User: The target is an HTH gntR-type domain-containing protein from Actinomycetes.

Target sequence: MPPAQTPASRADVVCEALRRAILDGVLQPGQPLVERELADMLGVSKTPVREALKQLRSTGLVEVVSFQGVRVRELDADYVGKLYAARASTEPSAVRLAVQRLGATEHAAAHTALQTAAECASRGDRTGMGIANRAFHRVLYTASDNGFLCDFLDRLQDLTAFAATTGWRLRATFEQEAAEHAAILAAVEQGDADLAERLAREHIEKAARTLSETLPDAGHEG

Starting minibinder sequence: SYFDRNDPVVQRARAQAAGYIKNENDLQTFFDLVRLWQADGIDDVDELARRFRDFMERLAELDAR

The predicted pose of the binder on its target:
């Protein structure tokens, strides 16, 4: 008799379904998430839903609000500004270290990620674009071979995808961003650590400014 | 049990639910949920398609609140 599927597989599947719904904007920022309601919708017990919500909380996509329960994280210009400041402080340096470590080297997985992003864009799949863009950046910063940098940046990936897909639904900038990614990859593959770091920093800072102009303020400004 | 996207049951359920699968993310969600339901012993084409349609409709209702 073959073994049953493990509980971790069930929670992971539920987590992926909810993550996709959040990135697609079907579950919007601030949307309440009720455990029993989600379990009924999915046709599963509450246990895998509870575990999936814990995973989403750990990535920041979901938050607990005192006395109100669990909801999709609210995104505003201040929150995203801080997120992108953390990226700007760290990710360009990780890219520089990757180039210093490997020199002029082809990164096939980065090309694949950019191709996937372009394919998603051609069919209007913003979530797929977000996931592919995160994969592109991850190829580059993991090439630094520094577990501290990778672990830190990995923790920002889901929130970055959420911010990017939310921003793209409000203001279409993905073609310009694709050109910026291609330029970063070219600098990396040429072994130009200074240029790669500068282009990565400029890209992140530009994205932050665009999102700051696109997303609502934290409710204290007009 | 072993999940196969090319299982005729899965592909027929996909065809019945096609109106609710608008992009690659919907398709991936469909496969993931069918995997969960087949692991629970649900292997009827009509039931798998109905569950997916119900899920997508109820998900849309949450968004509309």
């Amino acid at each position: 008799m073959p073994p049953a599927q493990t509980p971790a597989s069930r929670a992971d599947v539920v987590c992926e379904a909810l993550r996709r719904a959040i990135l697609d904007g079907v579950l919007q920022p601030g949307q309440p998430l009720v455990e029993r309601e989600l379990a009924d919708m999915l046709g599963v017990s509450k246990t895998p839903v509870r575990e999936a919500l814990k995973q989403l909380r750990s990535t920041g996509l979901v938050e607990v609000v005192s006395f109100q329960g669990v909801r999709v994280r609210e995104l505003d210009a201040d929150y995203v500004g801080k997120l992108y400041a953390a990226r700007a402080s760290t990710e360009p340096s990780a890219v520089r270290l990757a180039v210093q470590r490997l020199g002029a080297t082809e990164h096939a997985a980065a090309h694949t990620a950019l191709q996937t992003a372009a394919e998603c864009a051609s069919r209007g799949d913003r979530t797929g674009m977000g996931i592919a863009n995160r994969a592109f950046h991850r190829v580059l910063y993991t090439a630094s071979d520094n577990g501290f940098l990778c672990d830190f940046l990995d923790r920002l990936q889901d929130l970055t995808a959420f911010a990017a897909t939310t921003g793209w639904r409000l203001r279409a900038t993905f073609e310009q961003e694709a050109a910026e990614h291609a330029a970063i990859l070219a600098a990396v593959e040429q072994g130009d650590a200074d240029l790669a770091e500068r282009l990565a920093r400029e890209h992140i800072e530009k994205a932050a400014r665009t999102l700051s102009e696109t997303l609502p303020d934290a409710g204290h400004e007009g | 049990s072993y999940f196969d996207r090319n299982d005729p049951v899965v592909q027929r359920a996909r065809a019945q639910a096609a109106g609710y699968i608008k992009n690659e993310n919907d398709l991936q969600t469909f496969f993931d949920l069918v995997r969960l339901w087949q692991a629970d012993g649900i292997d009827d084409v009509d039931e798998l398609a109905r569950r997916f349609r119900d899920f997508m409709e109820r998900l849309a209702e949450l968004d509309a609140r």

All structures and changes in binding here are computational predictions, unconfirmed by measurement.

Predict the effect of the binder swap p.Asp54Tyr on complex formation.

Expert: Complex formation is predicted to be favoured. Asp54, on binder helix 3, has no stable target partner, whereas Tyr54 hydrogen-bonds to target Asp40. A longer, neutral hydrogen-bond donor probably suits that acidic neighbour better than another carboxylate. Although binder Leu62 loses its backbone hydrogen bond to target Gln31, this design becomes the reference.

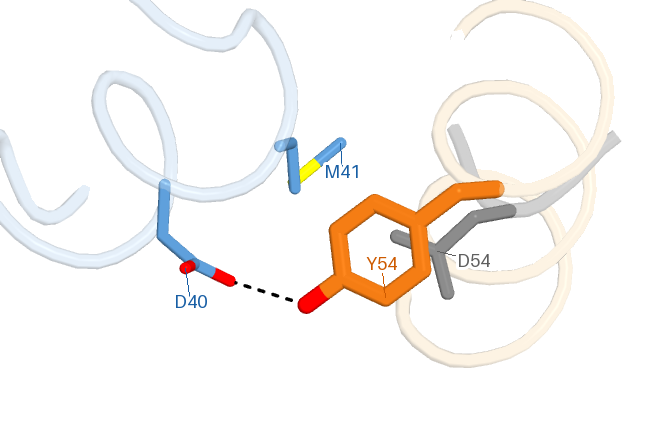
The p.Asp54Tyr swap, with the old side chain gray, the new one orange, and target Asp40 and Met41 blue. Only one of the repeated predictions is pictured each time, with dashes for its possible hydrogen bonds; a bond that most other predictions lack is treated as absent in the text.

User: Imagine a design differing from the reference only by p.Leu62Asp. How does its predicted affinity compare?

Expert: Predicted affinity is far lower, so Leu62 stays. This helix 3 leucine rests against target Leu27 and Met41, and with aspartate the binder cannot be placed reliably. A charged group is probably a poor partner for those nonpolar side chains.

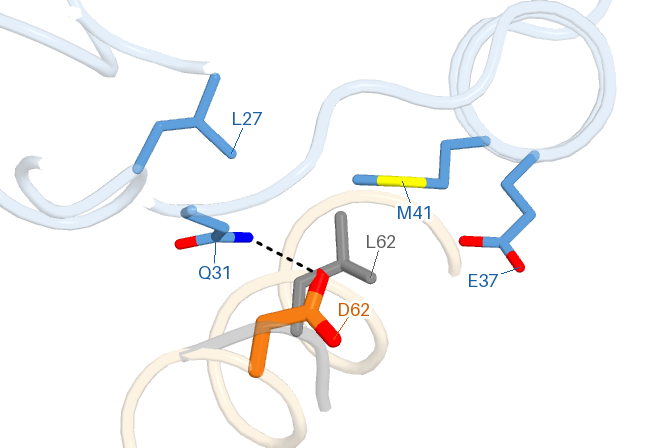
The p.Leu62Asp swap with target Leu27, Gln31, Glu37 and Met41.

User: Is p.Leu59Gln expected to let the binder engage more strongly?

Expert: No, the prediction is for much weaker engagement. Leu59, on helix 3, nestles among target Ala21, Val26, Leu27 and Met41. Glutamine yields no convincing complex, plausibly because its amide would give up water without finding hydrogen-bond partners in this greasy patch. Leucine is kept.

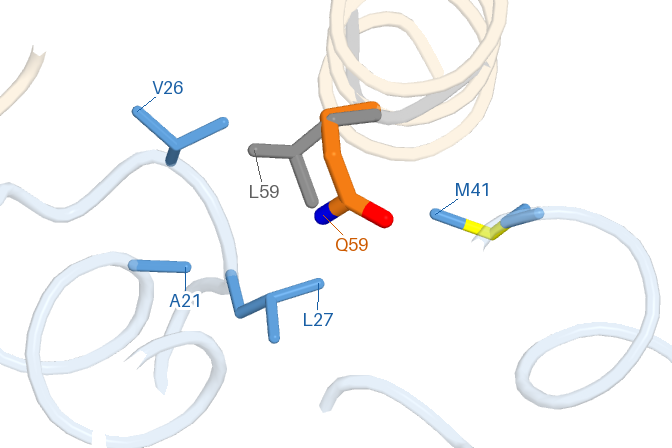
The p.Leu59Gln variant laid onto the reference pose, with target Ala21, Val26, Leu27 and Met41.

User: What is the predicted effect of p.Glu24Asp on complex formation?

Expert: It is predicted to leave complex formation essentially unaffected. Glu24, on binder helix 2, only grazes target Arg123 and Asp125. The shorter aspartate forms a salt bridge with Arg123 but also sits near the negative Asp125, so attraction and repulsion may cancel. The reference keeps Glu24.

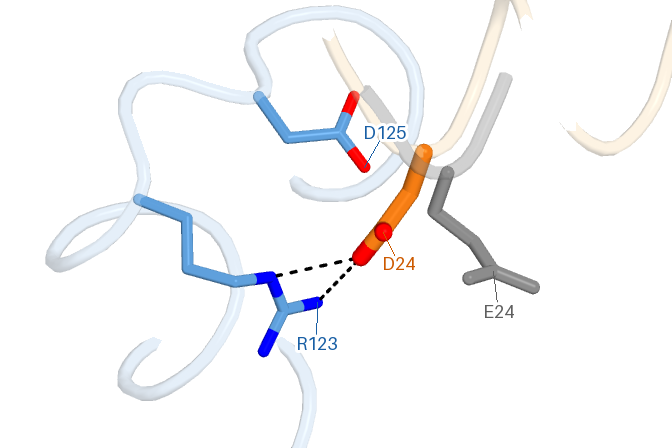
The p.Glu24Asp swap with target Arg123 and Asp125.

User: How does a version carrying p.Trp37Glu compare in modelled affinity?

Expert: Its modelled affinity is much lower. Trp37, on helix 2, hydrogen-bonds to the backbone of target Leu42, while the glutamate design has no dependable bound arrangement. Glutamate lacks both the indole's donor group and its bulk, and either loss could matter. Trp37 remains.

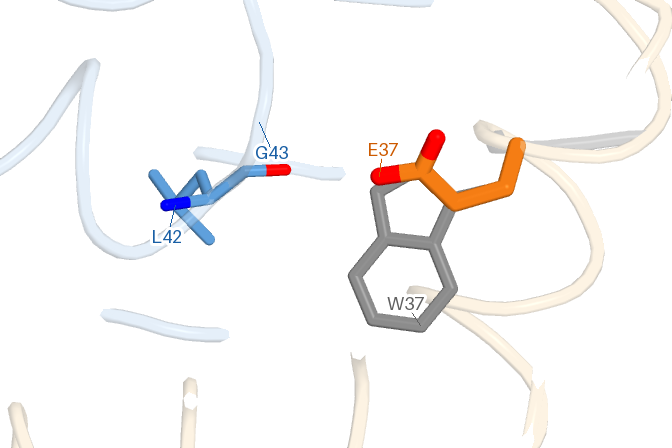
The p.Trp37Glu variant laid onto the reference pose, with target Leu42 and Gly43.

User: Does p.Leu59Ile strengthen predicted engagement?

Expert: No, the binder is predicted to engage far less strongly, and Leu59 is retained. Leucine's fit against target Ala21, Val26, Leu27 and Met41 gives way to an uncertain placement. Isoleucine is similarly hydrophobic but branches closer to the backbone. Together with the glutamine result, this suggests that shape matters here as well as nonpolar character.

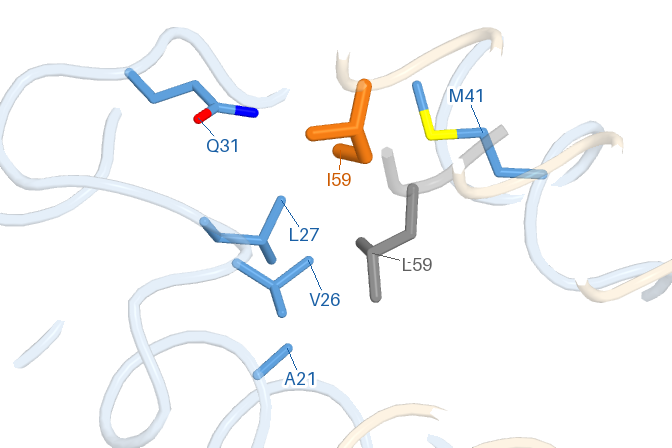
The p.Leu59Ile swap with target Ala21, Val26, Leu27, Gln31 and Met41.

User: Predict how p.Asp40Tyr in the binder affects complex formation.

Expert: Complex formation is predicted to be disfavoured. Binder Asp40, on helix 2, forms a salt bridge with target Arg10. Tyrosine finds no lasting contact, and the binder sits differently on the target. The charge pair probably helps position this helix, and the aspartate stays.

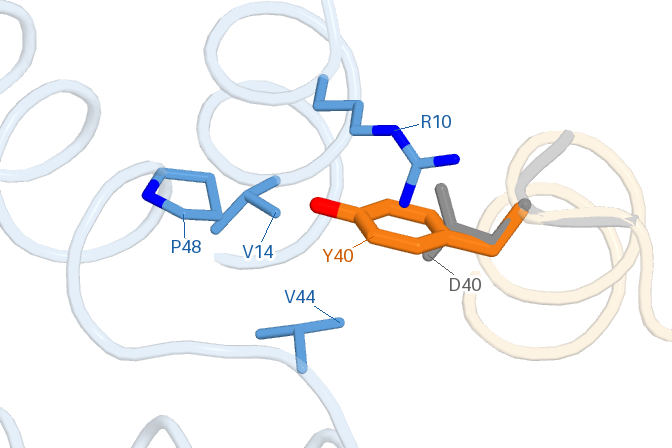
The p.Asp40Tyr swap, with the old binder laid onto the new pose, beside target Arg10, Val14, Val44 and Pro48.

User: Suppose the only swap is p.Leu36Trp. What affinity is expected?

Expert: Far lower affinity than the reference is expected. Leu36, on helix 2, lies against target Arg10, Val13 and Val44. With tryptophan, no well-defined complex emerges, perhaps because the rigid double ring is too large for that space. The reference is unchanged.

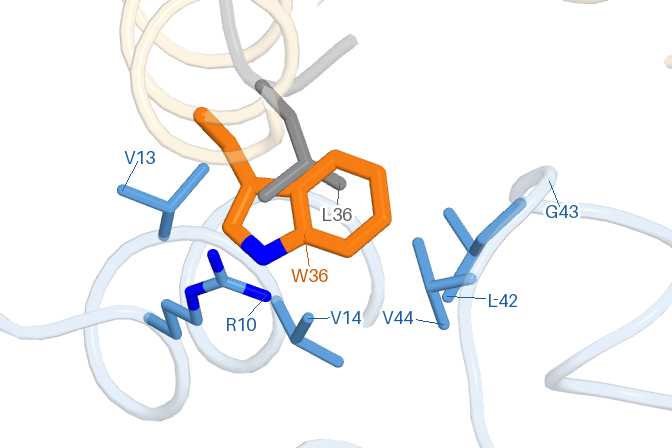
The p.Leu36Trp swap with target Arg10, Val13, Val14, Leu42, Gly43 and Val44.

User: Is the binder predicted to hold on more strongly with p.Tyr54Glu?

Expert: No, much less strongly in the prediction, so Tyr54 stays. Tyrosine hydrogen-bonds to target Asp40, whereas glutamate leaves the binder's position unresolved. Repulsion from that aspartate is a plausible cause, consistent with both acidic residues at position 54 ranking below tyrosine.

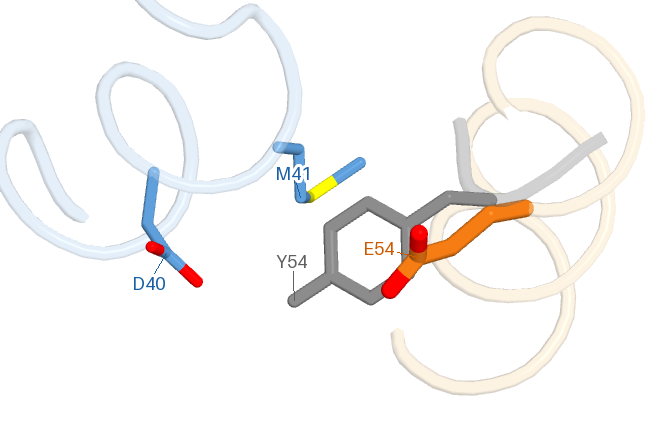
The p.Tyr54Glu swap with target Asp40 and Met41.

User: What does the prediction say about complex formation with p.Thr29Ser?

Expert: Complex formation is predicted to be strongly disfavoured. Thr29, on helix 2, hydrogen-bonds to target Arg20, and the serine design cannot be positioned with confidence. Serine retains a hydroxyl, so that contact alone does not explain the drop. Threonine's methyl group may help orient the side chain. Thr29 is kept.

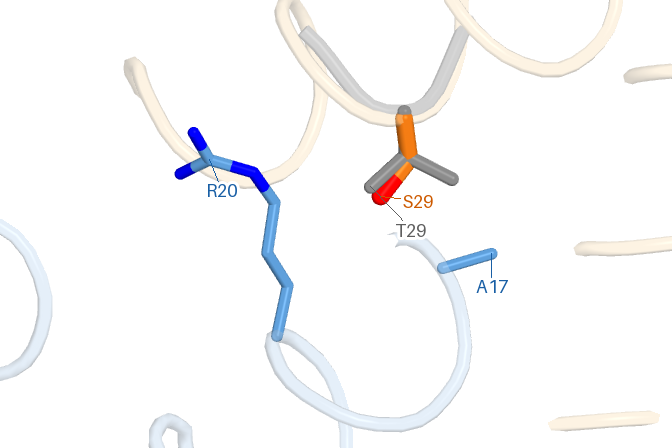
The p.Thr29Ser swap with target Ala17 and Arg20.

User: Picture the reference with p.Leu36Asp. How does computed affinity compare?

Expert: Computed affinity is far lower, and leucine remains. Where Leu36 meets target Arg10, Val13 and Val44, aspartate gives no trustworthy binding geometry. Despite the nearby arginine, a short, charged side chain probably cannot replace leucine's nonpolar contact with the valines.

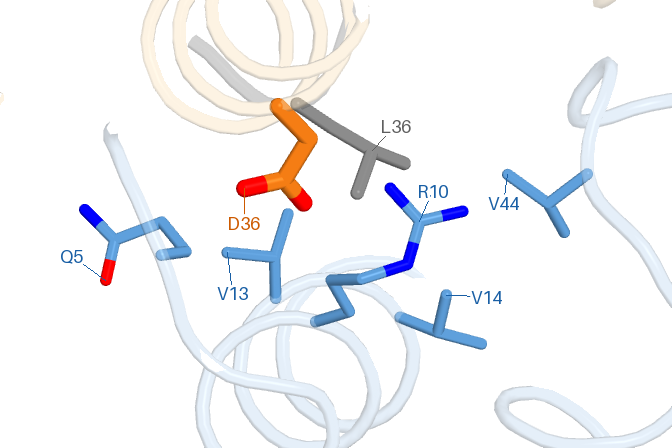
The p.Leu36Asp variant laid onto the reference pose, with target Gln5, Arg10, Val13, Val14 and Val44.

User: Does p.Phe55Tyr let the modelled binder engage more strongly?

Expert: Yes, it is predicted to engage more strongly, and this design becomes the reference. Both rings, on helix 3, lean against target Met41 and Leu42. Tyrosine preserves the aromatic packing while adding a hydroxyl, but its partners are the same, so the contacts leave the gain unexplained.

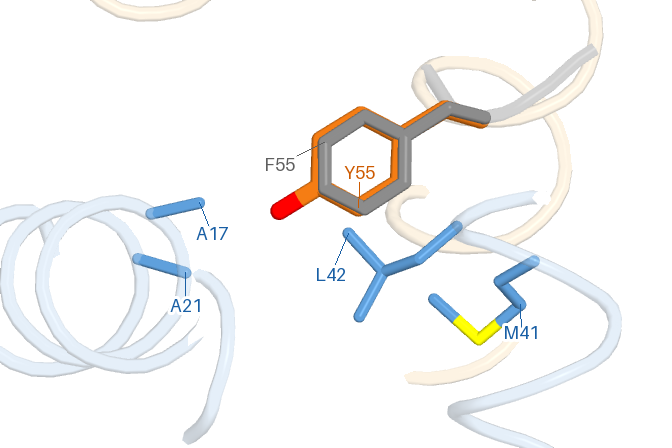
The p.Phe55Tyr swap with target Ala17, Ala21, Met41 and Leu42.

User: Predict the outcome of p.Asp63Gly for complex formation.

Expert: Complex formation is predicted to be favoured, making this the new reference. Asp63, late in helix 3, touches target Val26 and hydrogen-bonds to Gln28, while glycine only brushes those loop residues and Gln31. Binder Leu62 regains its backbone hydrogen bond to target Gln31 but loses contact with Leu27, and binder Arg58 loses a salt bridge to target Asp40. Glycine may let the helix end settle more comfortably, though the contacts give no clear explanation.

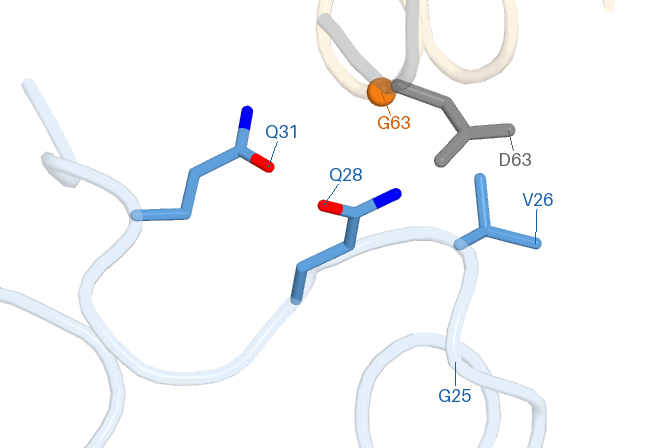
The p.Asp63Gly swap with target Gly25, Val26, Gln28 and Gln31.

User: If a design differs from this reference only by p.Leu36Arg, what is its predicted affinity?

Expert: Predicted affinity is much lower, so Leu36 stays. In place of leucine's contacts with target Arg10, Val13 and Val44, arginine forms a salt bridge with target Glu189. The binder shifts, and its Leu62 comes away from target Met41. A long, positive side chain probably fits poorly beside Arg10 and the valines.

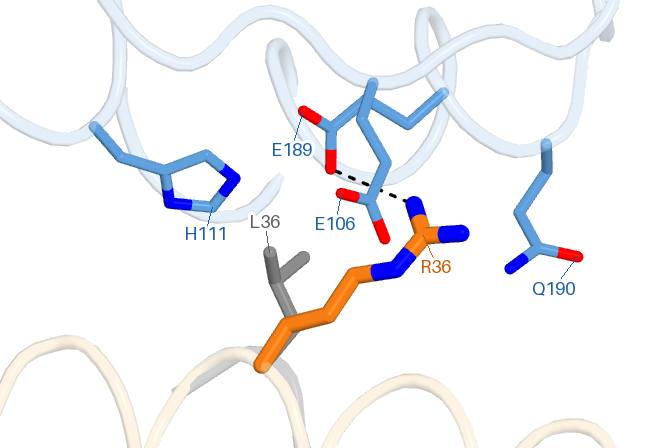
The p.Leu36Arg swap, with the old binder laid onto the new pose, beside target Glu106, His111, Glu189 and Gln190.

User: Is stronger engagement expected from p.Leu36Ile?

Expert: No, the binder is expected to engage about as strongly. Isoleucine keeps leucine's contacts with target Arg10 and Val13 but loses Val44, while binder Arg35 gains a hydrogen bond to the backbone of target Ala8. This site seems to tolerate another nonpolar residue of the same size. The reference keeps Leu36.

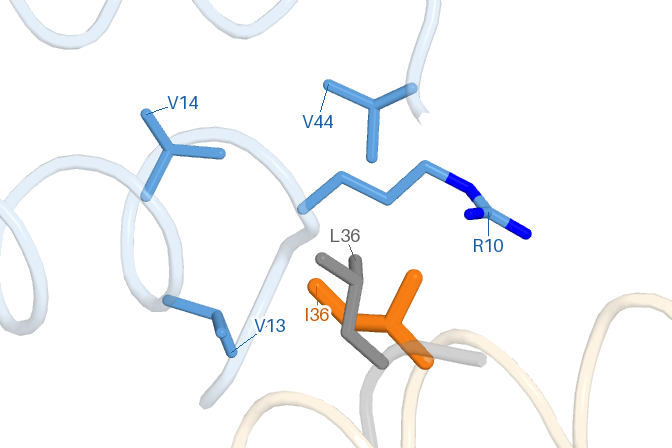
The p.Leu36Ile swap with target Arg10, Val13, Val14 and Val44.

User: Which design ranks best overall, and what does this target want from a binder?

Expert: The best design combines p.Asp54Tyr, p.Phe55Tyr and p.Asp63Gly. It ranks far above the start, and its interface is predicted with confidence.

Its sequence: SYFDRNDPVVQRARAQAAGYIKNENDLQTFFDLVRLWQADGIDDVDELARRFRYYMERLAELGAR

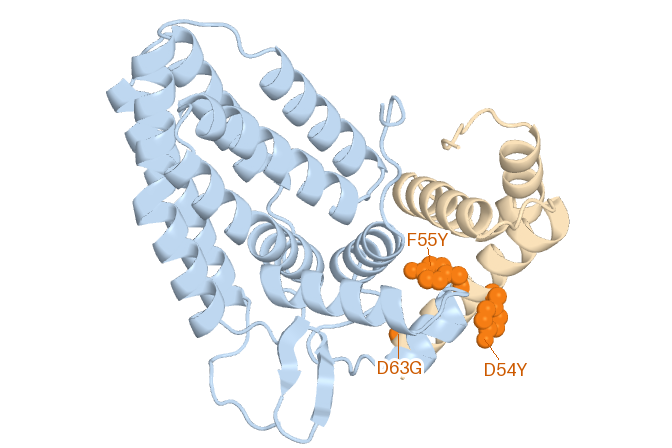
The whole final complex, with the target pale blue, the binder pale orange, and side chains that differ from the start as orange spheres.

On binder helix 3, the predictions favour a nonpolar face covering target Ala21, Val26, Leu27, Met41 and Leu42. Leucine is preferred at 59, even over isoleucine, and at 62 over aspartate. Tyrosine does best of the residues tried at 54, where it reaches target Asp40, and at 55, against target Met41 and Leu42. Glycine is preferred to aspartate at 63.

On helix 2, they favour leucine or isoleucine at 36 beside target Val13, tryptophan at 37 for the backbone of target Leu42, and aspartate at 40 opposite target Arg10. Threonine is preferred at 29, although its hydrogen bond to target Arg20 is not evident in the final complex. There, binder Asp32 pairs with that arginine, a contact no swap tests. Either acidic residue serves at 24.

The predictions argue against acidic side chains at binder positions 37, 54 and 62, polarity or altered branching at 59, and charge or extra bulk at 36.